Mutational analysis of an antibody Fv designed against a KaiB family protein

The target is a Nocardioides sp. member of the KaiB family of circadian clock proteins. The site combines a helix with exposed acidic side chains, the loop that follows it, and part of the N-terminal region.

Target sequence: MNHDCAIEPGDQAEVSHQFRLFIAGASPRSARARNNLVRVCDDTVPGDYAIEVVDVLDQPDLAEDFSVLATPLVVRVTPLPPRRAVGDFTDLQRLAAAMDLYRLPQEESTT

Starting Fv: VH: QVQLLQSGAELVRPGSSVKISCKASGYTFTDYLIHWVKQRPGQGLEWIGQILPKNGRTHYNGNFRDKATLTADKSSSTAYMHLSSLTSEDSAVYFCARSAYRRRDFDYWGQGTLVTVSA VL: DIQMTQSPASLSVSVGETVTITCRASENIDDRLIWYQQKQGKSPQLLVYAASNLADGVPSRFSGSGSGTQYSLKINSLQSEDFGSYYCQHFFYSQSTFGAGTKLEIK

Here is the predicted structure of the unmutated complex.
């Protein structure tokens, strides 16, 4: 099933989770990384996230500012502290743990 | 305590539209998803879609994308569903329900709103 | 889309009997399965979340089990208040789908 909720750069929607996904051109690996990140976000924080895709070939200064040494690289910019992970994220549980998504305030404990 | 209170029954004509409300209380409205569910008489439950009241983002069952529009008003803690171009197939009870992010179970439900589409 | 097949569609049983209702998914849903009870004329009520966890206030005669693509709800020693309809629900990403339901009637 296709997920249609990746948010374009510059989206001003109120979200708690902001990510930058650094890629190096279009590739199957870049596509998998994007799709897997969307999948994890939809599974854990549906609607409460934004992903900015940054192609390091188009924006080398931004890649330099974030110390991008390998792609694909995801950075959770917010909430602080930042989190980083490299790869195409085929292990979704590992990606969720690296992004600290499953430790958000637990709604089922609220009554 | 958590409560979802829906607007009352509607009797409407084919081709018209209806807007159903779901007023939330007893919790932080913007922290939970609100879902809408259709149940035709004698039939099962059908998920329509969800909205995150914090930012108004929605996701729909594809069967309802051209039928239902979900909105939320943070200031009144109220979610709304607008149903357009009504036909007899839209006659049903409609429920709102709340879910938390991780578990995604619908732990609190509204009482339901009966919509009857009659010529 | 993930298809859910819930069975049986209806079941006629007596108080005191043990009942098993099943849901089968078209692909692995990794315990993303929820069970609800709906009594006639009422809203659904949560029974089980994450395939096997009983919701607060649900009697211990209810249990959920399964993994992967096959899940079950079991009701031991059925009580008169247990008659009604039962629905499984899966969620996956930003989507949710209900099973077709099982109507549990007194014999």
């Amino acid at each position: 099933m296709n997920h249609d909720c990746a948010i374009e750069p510059g989206d001003q929607a109120e979200v708690s989770h902001q990510f930058r996904l650094f890629i190096a051109g279009a590739s199957p690996r870049s596509a998998r990384a994007r799709n897997n990140l969307v999948r994890v976000c939809d599974d854990t924080v549906p609607g409460d996230y934004a992903i900015e895709v940054v192609d390091v070939l188009d924006q080398p200064d931004l890649a330099e500012d974030f110390s991008v040494l390998a792609t694909p690289l995801v950075v959770r910019v917010t909430p602080l502290p930042p989190r980083r992970a490299v790869g195409d994220f085929t292990d979704l549980q590992r990606l969720a743990a690296a992004m600290d998504l499953y430790r958000l305030p637990q709604e089922e404990s609220t009554t | 305590q958590v409560q979802l209170l829906q607007s009352g029954a509607e009797l409407v004509r084919p081709g018209s539209s209806v807007k159903i409300s779901c007023k939330a209380s007893g919790y932080t409205f913007t922290d939970y998803l609100i879902h809408w569910v259709k149940q035709r008489p004698g039939q099962g439950l059908e998920w329509i879609g969800q909205i995150l009241p914090k930012n108004g983002r929605t996701h729909y069952n594809g069967n309802f994308r051209d039928k239902a529009t979900l909105t939320a008003d943070k200031s009144s803690s109220t979610a709304y569903m607008h149903l357009s171009s009504l036909t007899s197939e839209d006659s049903a009870v409609y429920f709102c329900a709340r879910s938390a992010y991780r578990r995604r179970d619908f732990d609190y439900w509204g009482q339901g709103t009966l919509v009857t589409v009659s010529a | 889309d993930i298809q859910m097949t819930q069975s049986p569609a209806s079941l006629s049983v007596s108080v005191g009997e043990t009942v098993t209702i099943t849901c089968r998914a078209s692909e692995n849903i990794d315990d993303r399965l929820i069970w609800y009870q709906q009594k006639q004329g009422k809203s659904p009520q949560l029974l089980v979340y994450a395939a096997s966890n009983l919701a607060d206030g649900v009697p211990s005669r209810f249990s959920g089990s399964g993994s992967g693509t096959q899940y079950s709800l079991k009701i031991n020693s059925l009580q008169s208040e247990d008659f009604g309809s039962y629905y499984c629900q899966h969620f996956f990403y930003s989507q949710s789908t209900f099973g077709a339901g099982t109507k549990l009637e007194i014999k």

Every structure and binding outcome described here is a computational prediction, not a measurement. Fv residues carry the prefix H: (heavy chain) or L: (light chain), target residues have none, and numbering is sequential along each chain. Each design is built on and compared with the working design, the best so far.

At the start, CDR-H2 lies against E14, S16, G47 and D48, CDR-H3 covers V45 and P46, and the light chain meets the helix at R39, D42 and D43.

Design 1, H:Y101->V/L:A55->M/L:Q95->L, ranks better and becomes the working design. In CDR-H3, H:Y101 lies against V45, P46 and D48 and hydrogen-bonds to D48, whereas valine keeps only the V45 contact. Its neighbour H:R102 trades packing on Y102 for a hydrogen bond to the D100 backbone, while L:D30 reaches Q93 and L:F91 reaches R103. L:L95 loses a contact with M1, and L:M55 has no steady partner. The smaller valine may let CDR-H3 settle differently, but its effect is not isolated.

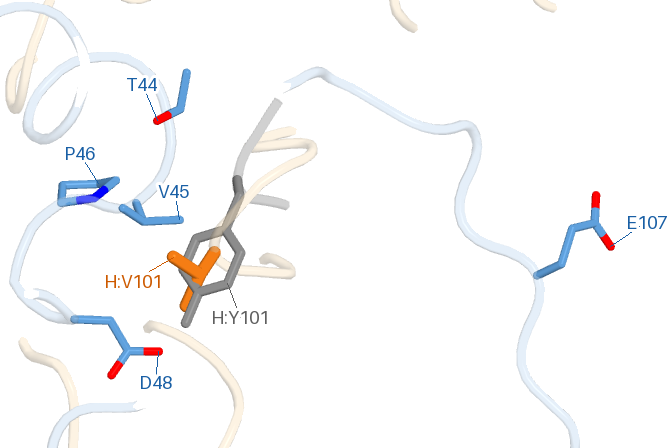
H:Y101->V near V45, P46 and D48, with the old side chain gray, the new one orange and target residues blue. The close-ups each come from a single predicted structure, whose polar contacts are dashed; some don't hold up in repeat predictions, and the text doesn't count them.

Design 2, H:R57->L/H:R103->E, is predicted to weaken binding greatly and is dropped. In CDR-H2, H:R57 hydrogen-bonds to the backbone of G47 and Y49, which a leucine side chain cannot do. Glutamate reverses the charge of H:R103, a CDR-H3 residue resting on L104. The variant cannot be placed reliably, and either change could be responsible.

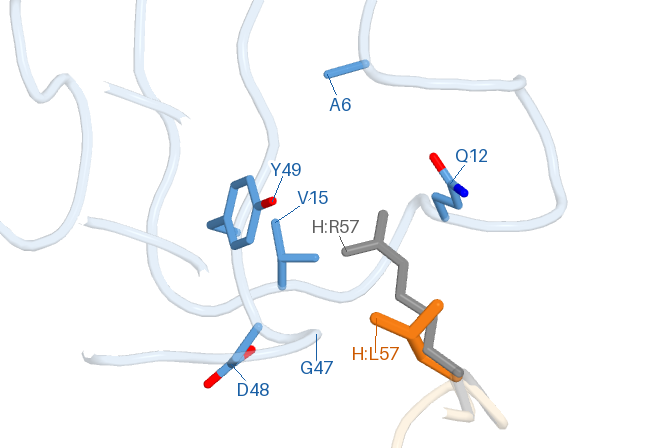
H:R57->L overlaid on the working design's pose, near G47, D48 and Y49.

Design 3, H:R102->S/H:D107->E/L:Y93->D, underperforms in silico and is not kept. H:R102 hydrogen-bonds to H17 and the D100 backbone and contacts L101, although it lies near the like-charged R76. Serine only grazes D43. The pose shifts, and L:D93 in CDR-L3 replaces the tyrosine's hydrogen bond to R39 with a salt bridge to R34, while H:K54 loses E14 and S16. Neither H:D107 nor H:E107 makes steady contact. The new salt bridge apparently does not repay the losses.

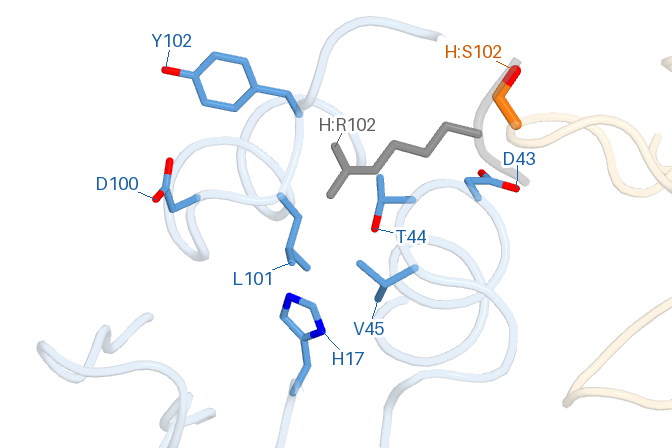
H:R102->S with H17, D43, D100 and L101.

With design 4, H:F106->L/L:Y49->D, the modelled interaction gets stronger, and both mutations are carried forward. The framework residue L:Y49 only brushes Q106, but aspartate forms a salt bridge with R103. The pose shifts so that R103 no longer sits near the positive L:R32 or packs firmly against L:F91. H:R102 leaves H17, settles on V45 and L104, and pairs its backbone with that of L104. Charge complementarity is a plausible cause, though H:L106, which has no steady contact, may help indirectly.

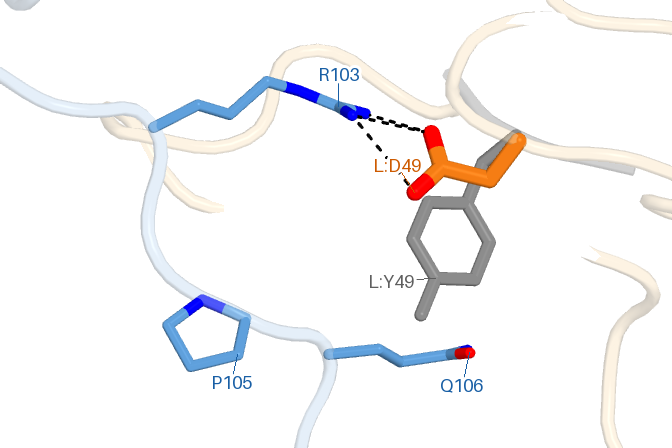
L:Y49->D with R103, P105 and Q106.

Design 5, L:D30->S/L:F91->W, is expected to enhance affinity and becomes the working design. In CDR-L3, L:F91 has only marginal contact with D43 and R103. Tryptophan lies against R103 and hydrogen-bonds to D43 and its backbone, consistent with a larger ring that also carries an NH donor. In CDR-L1, L:S30 turns a by now faint contact with Q93 into a hydrogen bond. Both may contribute.

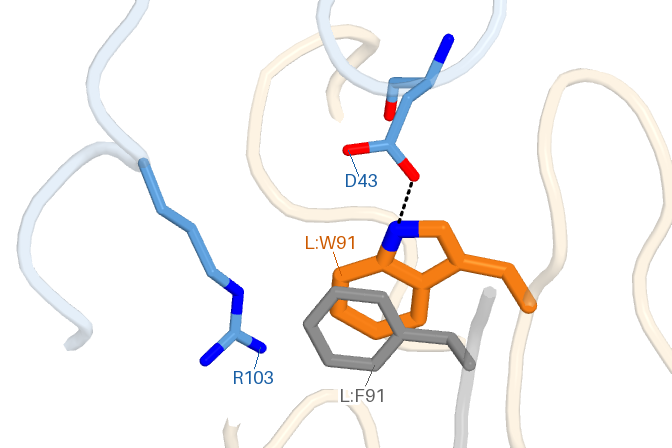
L:F91->W with D43 and R103.

Design 6, H:L52->A/L:D49->N, ranks far worse and is discarded. H:L52 in CDR-H2 covers G47 and D48, a surface that alanine is probably too short to reach. Asparagine keeps the shape of L:D49 but lacks the charge for the R103 salt bridge. No dependable pose emerges to show which loss matters more.

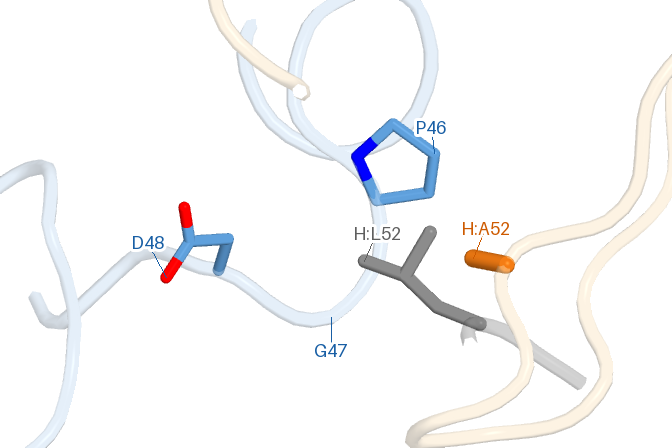
H:L52->A with P46, G47 and D48.

Design 7, H:R98->K/L:L95->D, underperforms severely in silico and is rejected. Neither original residue, in CDR-H3 and CDR-L3 respectively, steadily touches the target, and the variant has no reliable pose. The contacts do not explain this result.

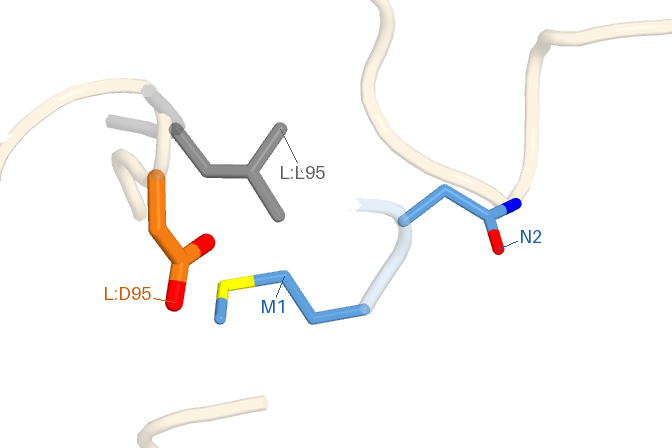
L:L95->D overlaid on the working design's pose, near M1 and N2.

Design 8, H:N55->G/H:R102->K, is expected to reduce affinity sharply and is set aside. Both original residues bind target backbone: H:N55 at E14 and G47, and H:R102 at D100, Y102 and L104. Glycine removes the amide side chain, and lysine lacks arginine's broad array of donors. Lost hydrogen bonds are a likely cause, although the variant's placement is uncertain.

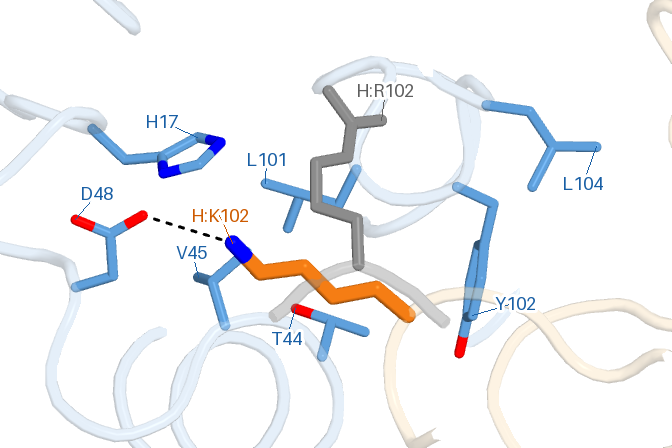
H:R102->K with V45, L101, Y102 and L104.

In design 9, H:L52->K/H:R103->L/L:D56->W, the modelled interaction gets much weaker, so the working design stands. H:R103 by now runs along the target from R103 to Q106, with hydrogen bonds to R103 and the L104 backbone, despite the nearby like charge. Leucine would offer less reach and no side-chain donor, while H:K52 puts a charge at a packing position. L:D56 has no steady contact. Without a trustworthy pose, these effects remain inferences.

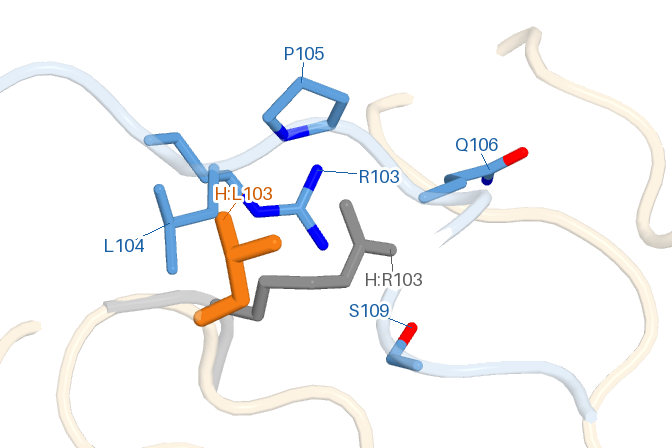
H:R103->L overlaid on the working design's pose, near R103, L104, P105 and Q106.

Design 10, H:Q50->L/H:K54->S, ranks far worse and is dropped. In CDR-H2, H:K54 forms a salt bridge with D48, hydrogen-bonds to S16 and lies against E14, whereas H:Q50 only skims P46. The variant has no settled pose, but a short, neutral serine seems poorly suited to this acidic patch.

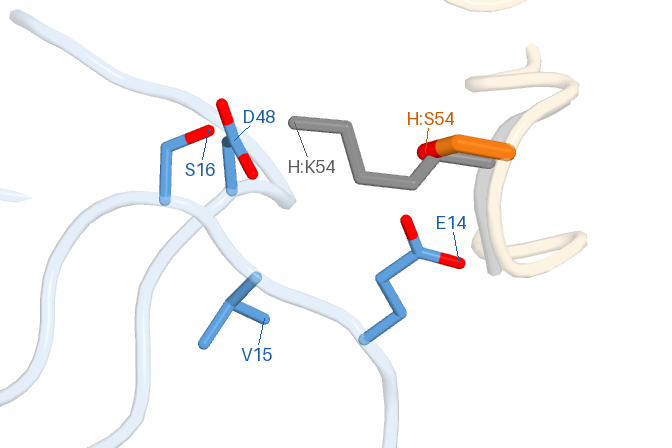
H:K54->S overlaid on the working design's pose, near E14, S16 and D48.

Design 11, H:Q50->A/H:N55->W/H:H59->L, is predicted to weaken binding markedly and is not kept. Tryptophan is unlikely to reproduce the compact bridge that H:N55 makes between the E14 and G47 backbones. The other mutations alter residues facing P46, which H:H59 contacts firmly and H:Q50 lightly. The model is too uncertain to assign new contacts.

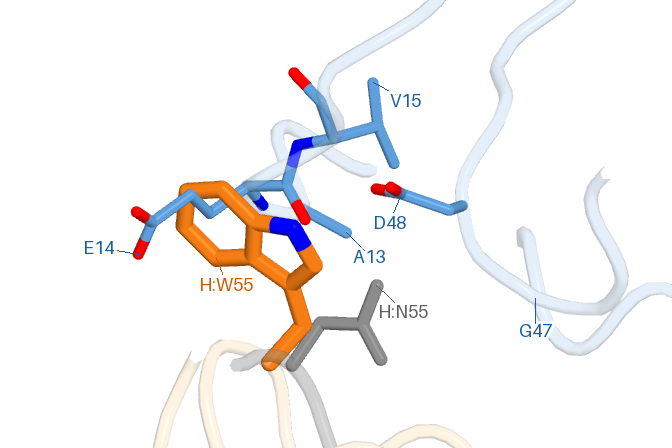
H:N55->W overlaid on the working design's pose, near E14 and G47.

Design 12, H:V101->Y/L:S30->D/L:W91->F, strongly underperforms in silico and is discarded. All three mutations restore starting residues. Tyrosine regains its hydrogen bond to D48, but L:D30 loses Q93, and L:F91 keeps the R103 contact without bonding to D43. H:R102 and H:R103 also lose backbone hydrogen bonds along Y102 to L104. This suggests that the three positions together help seat CDR-H3, and that the D48 bond cannot compensate.

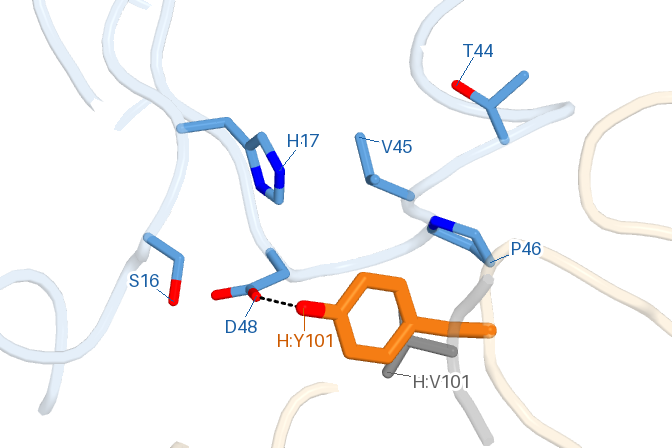
H:V101->Y with V45, P46 and D48.

Design 13, H:R102->K/L:S30->R, is expected to reduce affinity greatly and is rejected. Lysine retains the packing on V45 and L104 and the backbone pairing with L104, but loses L101 and the bonds to the D100 and Y102 backbones. L:R30 touches Q93 without a hydrogen bond, and L:W91 loses a bond to D43. Together with designs 3 and 8, this points to a need for the guanidinium group of H:R102, although that residue is never mutated alone.

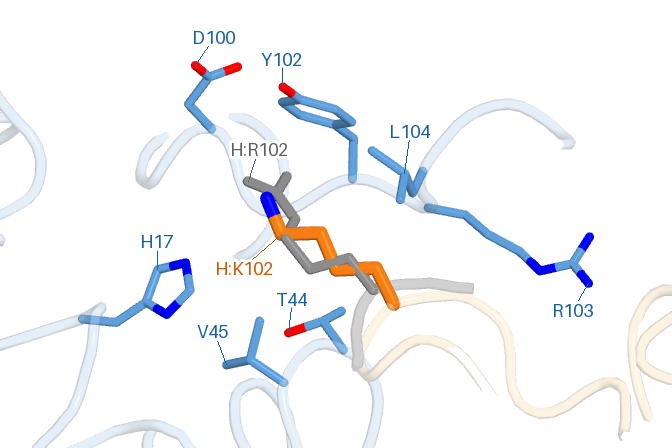
H:R102->K with V45, D100, Y102 and L104.

With design 14, H:N55->A/H:Y108->M, the modelled interaction gets far weaker, and neither mutation is kept. Alanine cannot make the side-chain hydrogen bonds of H:N55, while H:Y108 in CDR-H3 only grazes S109. No reliable pose is found. Glycine, tryptophan and alanine all accompany large predicted losses in place of H:N55, which suggests that its amide matters more than size alone.

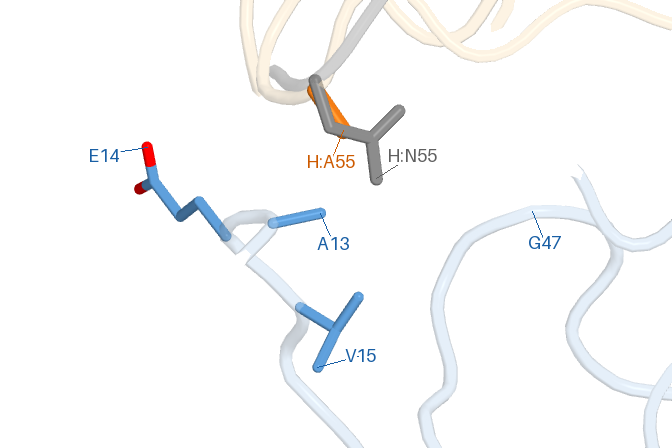
H:N55->A overlaid on the working design's pose, near E14, V15 and G47.

Design 15, H:V101->R/L:N53->S/L:D56->N, ranks much worse and is set aside. H:V101 fits against V45 and D48, whereas the two CDR-L2 residues have no steady partners. Arginine might seem a match for D48, but like tyrosine it may be too large here. The variant's pose is too doubtful to confirm this.

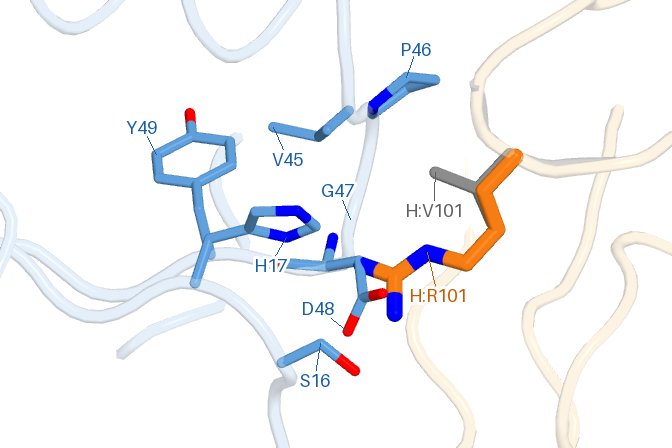
H:V101->R overlaid on the working design's pose, near V45, P46 and D48.

Design 16, H:L33->G/L:Y93->N, is predicted to weaken binding severely and is dropped. L:Y93 rests against R39, and asparagine removes that aromatic surface, as aspartate does in design 3. H:L33 scarcely reaches P46, but glycine could loosen CDR-H1. Both explanations are tentative because the variant cannot be placed with confidence.

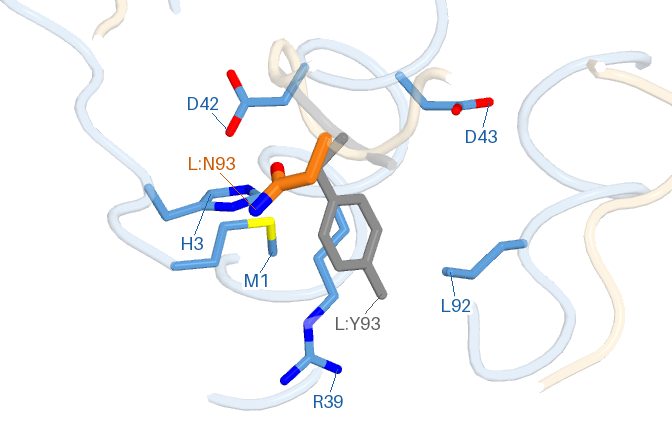
L:Y93->N overlaid on the working design's pose, near R39, D42 and D43.

The best design overall is design 5, which carries H:Y101->V/H:F106->L/L:D30->S/L:Y49->D/L:A55->M/L:F91->W/L:Q95->L. It ranks far better than the starting Fv and has a confidently predicted interface, in which L:M55 also contacts Q106.

Final Fv: VH: QVQLLQSGAELVRPGSSVKISCKASGYTFTDYLIHWVKQRPGQGLEWIGQILPKNGRTHYNGNFRDKATLTADKSSSTAYMHLSSLTSEDSAVYFCARSAVRRRDLDYWGQGTLVTVSA VL: DIQMTQSPASLSVSVGETVTITCRASENISDRLIWYQQKQGKSPQLLVDAASNLMDGVPSRFSGSGSGTQYSLKINSLQSEDFGSYYCQHWFYSLSTFGAGTKLEIK

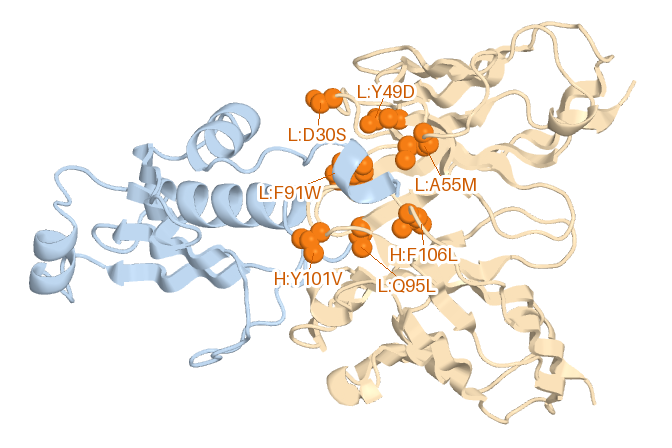
The final complex, with the target pale blue, the Fv pale orange and side chains that differ from the start as orange spheres.

For this target, the predictions favor a binder that hydrogen-bonds to exposed loop backbone. H:N55 and H:R57 do so around E14, G47 and Y49, H:R102 and H:R103 along D100 to L104, and H:R104 extends the pattern to the helix end at D42 and D43. They also favor matched charges, with H:K54 facing D48, L:R32 facing D43 and L:D49 facing R103. The preferred packing residues are leucine at H:52, a compact valine at H:101, tyrosine at L:93 against R39, and tryptophan at L:91 between D43 and R103. A small polar serine at L:30 suits Q93.

The predictions disfavor replacing the backbone-binding arginines, even with lysine at H:102, removing the H:N55 amide, neutralizing the salt bridges, or placing a large side chain at H:101. Residues without target contacts are not necessarily safe to change. Because every design combines mutations, these preferences are better supported as a set than one by one.